# Editing a nanobody against a BMC domain protein

The binder, a nanobody, covers a patch of helix, loop and strand on a BMC domain-containing protein from Oscillospiraceae. Charged side chains lie there beside nonpolar ones and exposed backbone. All structures and binding outcomes here come from computed models of the complex, not from measurements.

Target: MRKEADRTDVLSAKRTAMVKCTVISRPSQSVVQMLSRKICDRELRERLRLEPPDAVGICQGSVLEMMEAGDIAEKASGVTAGELGGSCPQHITCLAILGSISAVNAAVDAVCTKLENR

Starting nanobody: QVQLQESGGGLVQAGGSLRLSCATSTHLDRFYSIAWFRQAPGKEREFVAVLRASNGNTDYANSVKNRFTISRDNAKNTVYLQMNSLKPEDTAVYYCAAVSPWRDARSPSGDYNWGQGTQVTVSS

Predicted structure:
């Protein structure tokens, strides 16, 4: 259940930039196919097409936040992170976090915790 | 299709050291992990160490932390397990495995590419 964010309310990114994250467990073939087209890293796209992950975390925020999120995620658990391409007005981008269900949940939790405390 | 070969096992006194090698028959892409497991007689395979090729991250079982070190030589398609301060409890057949990128490398699976194993025996 997503709550409409008030800047003072939420888990409340003290900064005005809000990082949004979600976890998709056992992503559908259609979702995997969308990811395989959007991931910028060619080698990761190829691997995704060969073998779908058990879960996908998707985080959205500024380019700087998503670079940091990728490092946080990969240090927190055994996941692989990659940037998603596409339209990116005002330096907003998405990060995919790929792995097992437990690893992705741990990585996304770490990302959200670290970036909320900034 | 990919074959892994462990080597470097043997008999060693407690407190000694050994270095195990895990060579792969072909280059594995950077998204695989190479993990070491061990199996003592009558027990199931247990996780020892893992190296994630994409970023060099390593992880270890608590029982071997600070005594064992996993490393790699990409030029030779070889991953090493340096085992120091060996104890009789470390006696086992040691296996390496290539673990695909989306799997939990700490858990054994029958569908990994396993080597044949190398015996390590630590005498008291």
């Amino acid at each position: 259940m997503r709550k409409e964010a008030d800047r003072t309310d939420v888990l409340s990114a003290k900064r005005t930039a809000m990082v949004k994250c979600t976890v998709i467990s056992r992503p559908s073939q259609s979702v995997v196919q969308m990811l395989s087209r959007k991931i910028c890293d060619r080698e990761l796209r190829e691997r995704l097409r060969l073998e779908p992950p058990d879960a996908v975390g998707i985080c959205q925020g500024s380019v700087l936040e998503m670079m940091e999120a990728g490092d946080i995620a990969e240090k927190a658990s055994g996941v692989t992170a990659g940037e998603l391409g596409g339209s990116c007005p005002q330096h907003i981008t998405c990060l995919a976090i790929l792995g097992s269900i437990s690893a992705v949940n741990a990585a996304v939790d770490a990302v959200c915790t670290k970036l909320e405390n900034r | 299709q990919v074959q892994l070969q462990e080597s470097g096992g043997g008999l060693v006194q407690a407190g000694g050291s050994l270095r195990l090698s895990c060579a792969t028959s072909t280059h594995l892409d950077r998204f695989y992990s190479i993990a070491w497991f061990r199996q003592a007689p009558g027990k199931e395979r247990e996780f020892v160490a893992v190296l994630r090729a994409s970023n060099g991250n390593t992880d270890y079982a608590n029982s071997v932390k600070n005594r064992f070190t996993i490393s790699r030589d990409n030029a030779k398609n070889t991953v090493y397990l340096q085992m120091n301060s060996l104890k009789p409890e470390d006696t086992a057949v040691y296996y390496c495995a290539a673990v695909s990128p989306w799997r939990d490398a700490r858990s054994p699976s029958g569908d990994y590419n396993w080597g044949q194993g190398t015996q390590v025996t630590v005498s008291s």

Numbering is sequential along each chain. Every edit is in the binder, and each mutant is built on and compared with the working design, the best so far.

## R52Y/W102F

What happens with tyrosine in CDR2 and a smaller ring in CDR3? The mutant ranks better and becomes the working design. Y52 stays against target G78 but lacks arginine's hydrogen bond to target T80. F102 keeps tryptophan's packing partners, including target L44, L48 and L98, while its hydrogen bonding shifts from the backbone of target E51 to that of D54. Binder S54 and N55 gain bonds to target backbone, and binder R103 pairs with target D54. The loops may seat better, though neither edit can be credited alone.

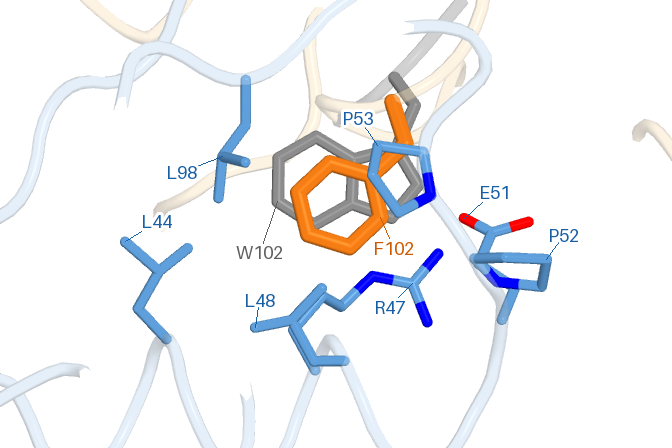
W102F beside target L44, R47, L48 and L98, with the old side chain gray, the new one orange and target residues blue. Here and below, any dashes link polar atoms that lie close in one sampled model; a bond that most other predictions lack is treated as absent in the text.

## P101N/R103Y

How do asparagine and tyrosine fare in CDR3? They are strongly disfavored by the calculation, which finds no reliable pose. P101 only grazed the target, whereas R103 formed salt bridges with target E51 and D54. Losing that positive charge is a plausible cause.

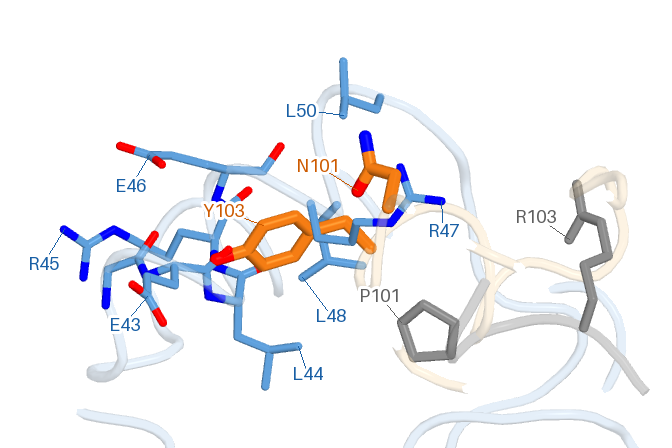
P101N/R103Y laid onto the earlier design's pose, with target R42 through L48 and L50.

## Y52L/F102Q

Can leucine and glutamine replace two aromatic residues? This mutant is far less likely to bind, by the model, and its placement is uncertain. Y52 rested on target G78, and F102 lay among target leucines, which probably suit a polar amide poorly.

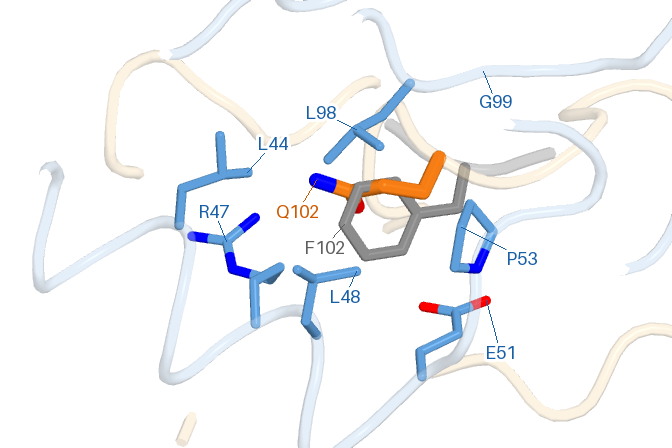
F102Q near target L44, R47, L48 and L98.

## F31L/R103W

What about leucine in CDR1 with tryptophan in CDR3? The pair ranks far worse, with no dependable pose. F31 packed against target E43, L44 and T80. Leucine offers less surface, and tryptophan cannot reproduce R103's salt bridges, so either could matter.

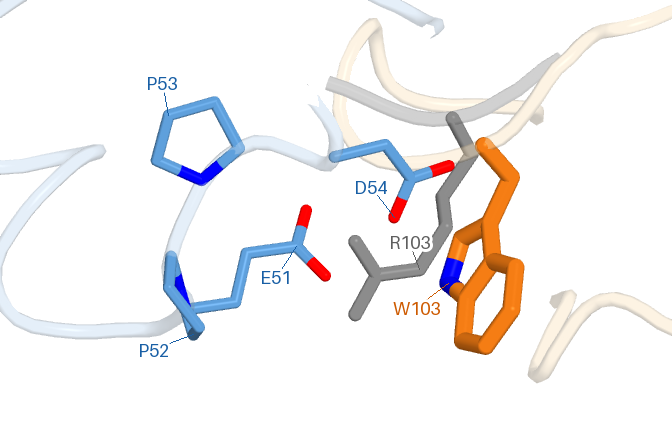
R103W laid onto the earlier design's pose, near target E51, P52, P53 and D54.

## S33D/P101A

What follows from adding an acid to CDR1 and removing a CDR3 proline? The change is computed to be favorable, and both edits join the working design. Position 33 has no steady target contact either way, and A101, like proline, only brushes the surface. Binder S100 gains a hydrogen bond to target R47, while binder F31, Y32 and F102 each lose some packing. A subtle loop adjustment is possible, but the contacts give no clear explanation.

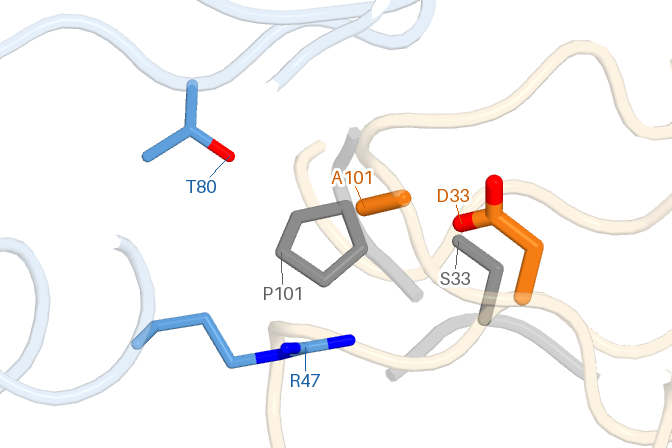
P101A/S33D with target R47 and T80.

## S54N/F102N

How does asparagine do in both CDR2 and CDR3? The modelled interaction gets much weaker. N54 keeps serine's hydrogen bond to the backbone of target V79. N102 bonds to target backbone but loses the ring's packing against target L44, R47, L48 and L98, suggesting that hydrogen bonds cannot replace this nonpolar contact.

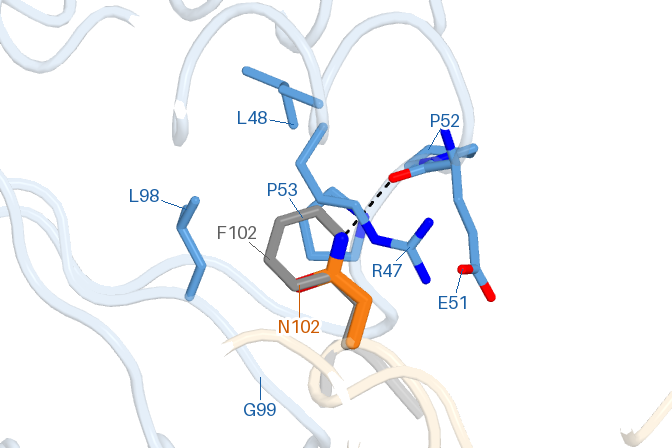
F102N near target R47, L48, P53 and L98.

## F102Y/R103K

What do two conservative CDR3 edits do? The mutant ranks worse. Y102 adds contact with target P52 but loses L44 and L48, perhaps because its hydroxyl fits poorly beside leucines. K103 keeps the salt bridge to target D54 but not to E51, which arginine's broader charged group also reached.

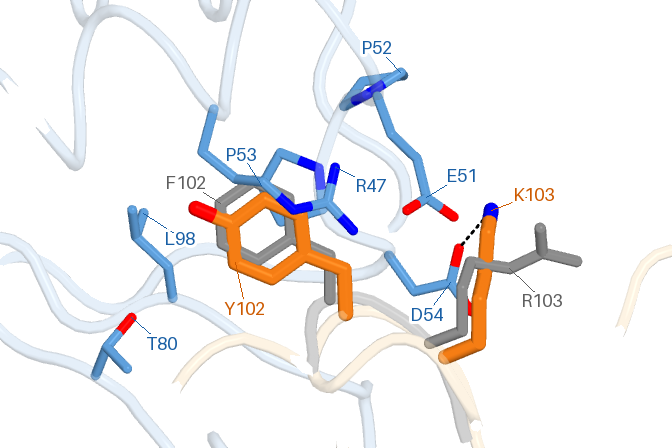
F102Y/R103K with target R47, E51, D54 and L98.

## N57K/Y112A

What comes of lysine in CDR2 and alanine late in CDR3? The calculation favors the pair, so it enters the working design. K57 hydrogen bonds to the backbone of target K75, as asparagine did, and position 112 has no steady target contact before or after. The contacts leave this gain unexplained.

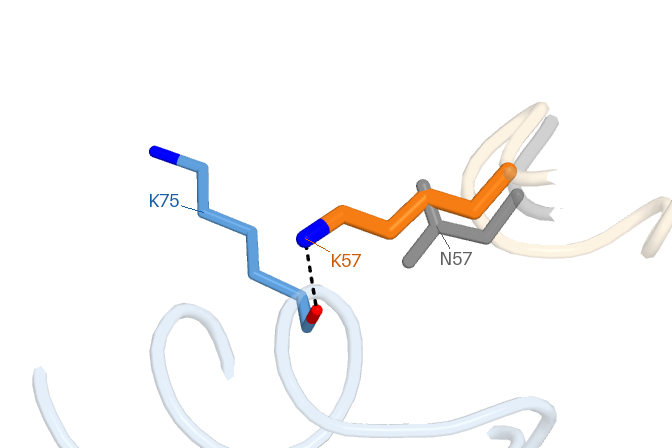
N57K beside target K75.

## Y32D/F102N

Can small polar residues stand in for rings in CDR1 and CDR3? The result is computed to be highly unfavorable, and no pose is trustworthy. Y32 had hydrogen bonded to target R47. Aspartate could in principle pair with that arginine, but any benefit may be masked by losing F102's packing.

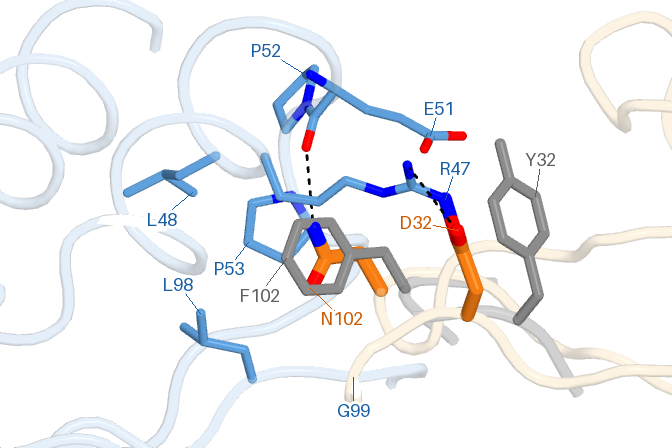
F102N/Y32D with target R47, L48, E51 and L98.

## F31Y/Y32G

What if CDR1 gains one tyrosine and loses the next? Binding becomes much less likely, by the model. Y31 keeps phenylalanine's partners and adds target T80, but G32 loses the bond to target R47. Binder S100 also releases R47, and binder R30 loses its salt bridge to target E43. Glycine may loosen the loop, though its effect is not isolated.

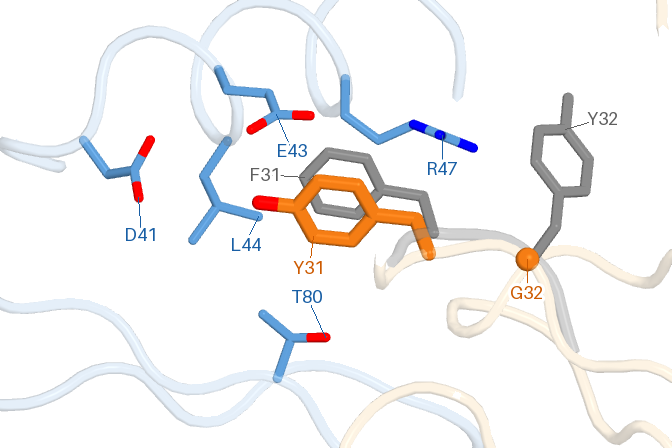
F31Y/Y32G with target D41, E43, L44, R47 and T80.

## R30L/F31L

How do two leucines fare in CDR1? They rank far worse. R30's salt bridges to target D41 and E43 give way to a faint touch on E43. L31 keeps only target R47, and binder S100 loses its bond to that residue. Leucine seems a poor match for the acidic pair.

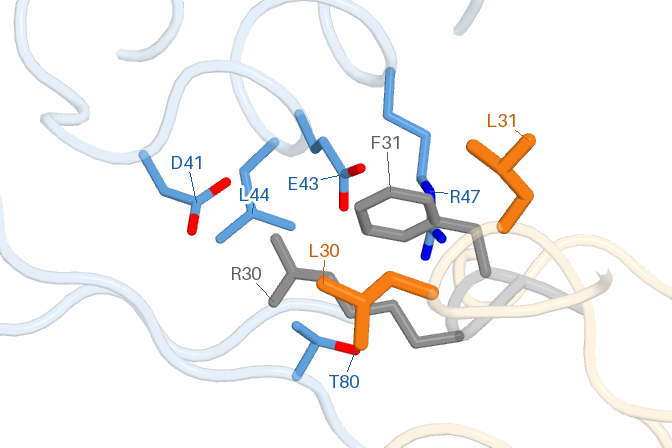
R30L/F31L with target D41, E43, L44 and R47.

## R30H/S100K

What about histidine in CDR1 and lysine in CDR3? The calculation strongly disfavors them and cannot place the binder with confidence. Histidine is shorter than arginine and mostly neutral, so it probably serves target D41 and E43 poorly. S100 bonded to target R47 and E51, and lysine might crowd or repel R47.

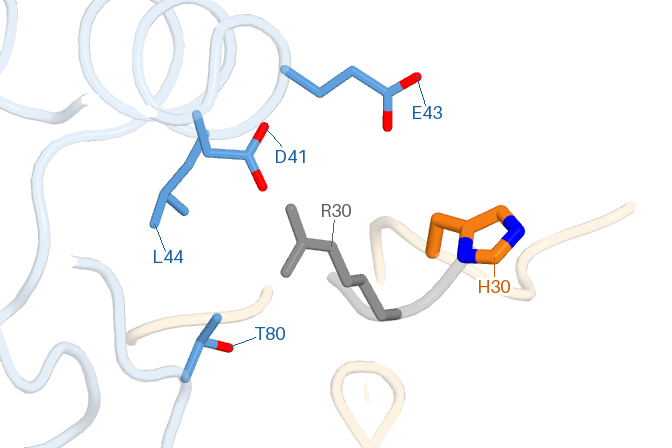
R30H near target D41, E43, L44 and T80.

## F31I/F102W

What happens with isoleucine at 31 and tryptophan back at 102? The modelled interaction weakens sharply. I31 loses target E43 and L44 and scarcely reaches R47. W102 keeps most of phenylalanine's contacts but trades target L44 for G99. Neither position now covers L44, which may explain the drop.

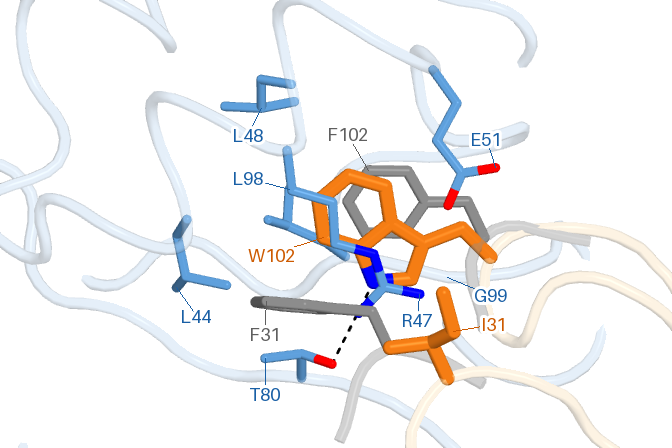
F31I/F102W with target L44, R47, L48 and L98.

## F31L/R103Y

How does leucine at 31 combine with tyrosine at 103? This pair is computed to be very unfavorable. L31 keeps phenylalanine's partners and adds target T80. Y103 lies against target E51 and D54 and still bonds to the backbone of P52, but both salt bridges vanish. Binder D29 also approaches the like-charged target E43. Poorer charge matching is a reasonable inference.

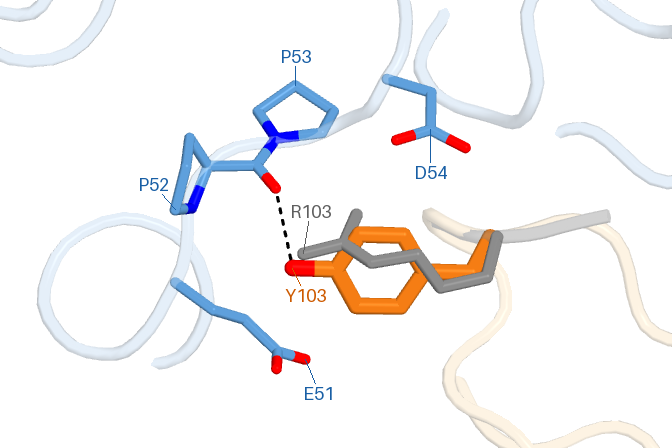
R103Y beside target E51, P52, P53 and D54.

## Y52F/F102S

What if position 52 loses its hydroxyl and 102 becomes serine? The mutant ranks far worse and has no reliable pose. F52 retains a ring that could rest on target G78, so the likelier cause is serine, too small and polar to cover the target leucines.

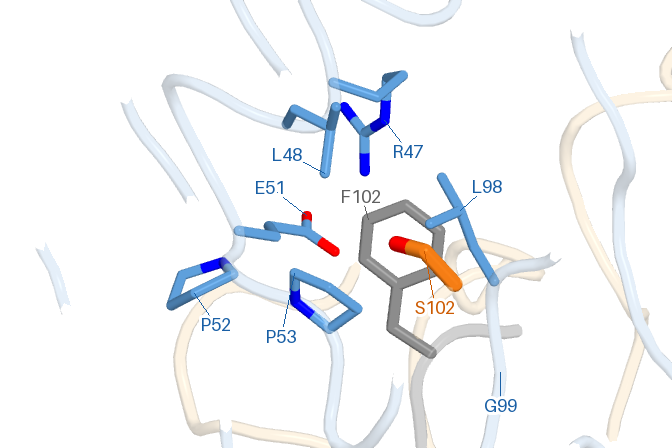
F102S near target R47, L48, P53 and L98.

## What this target wants

The best design overall carries S33D/R52Y/N57K/P101A/W102F/Y112A. It ranks far better than the start, with a confidently predicted interface.

Final nanobody: QVQLQESGGGLVQAGGSLRLSCATSTHLDRFYDIAWFRQAPGKEREFVAVLYASNGKTDYANSVKNRFTISRDNAKNTVYLQMNSLKPEDTAVYYCAAVSAFRDARSPSGDANWGQGTQVTVSS

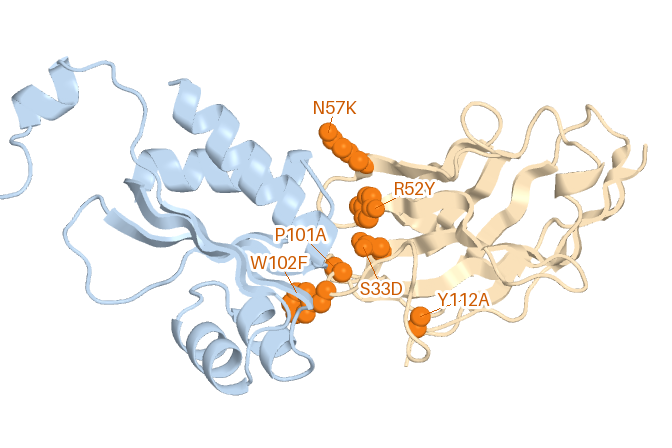
The final complex, with the target pale blue, the binder pale orange and side chains that differ from the start as orange spheres.

Because edits came in pairs, each position's preference is an inference. The predictions favor phenylalanine at binder position 102, against target L44, L48 and L98, with arginines on either side: R30 for target D41 and E43, and R103 for target E51 and D54.

They also favor keeping binder F31 against the helix bearing target L44, with Y32 and the small, polar S100 hydrogen bonding to target R47. In CDR2, Y52 rests on target G78, while S54, N55 and K57 bond to target backbone.

The models argue against small or polar residues at 102, against replacing either arginine, and against giving up the rings at 31 and 32.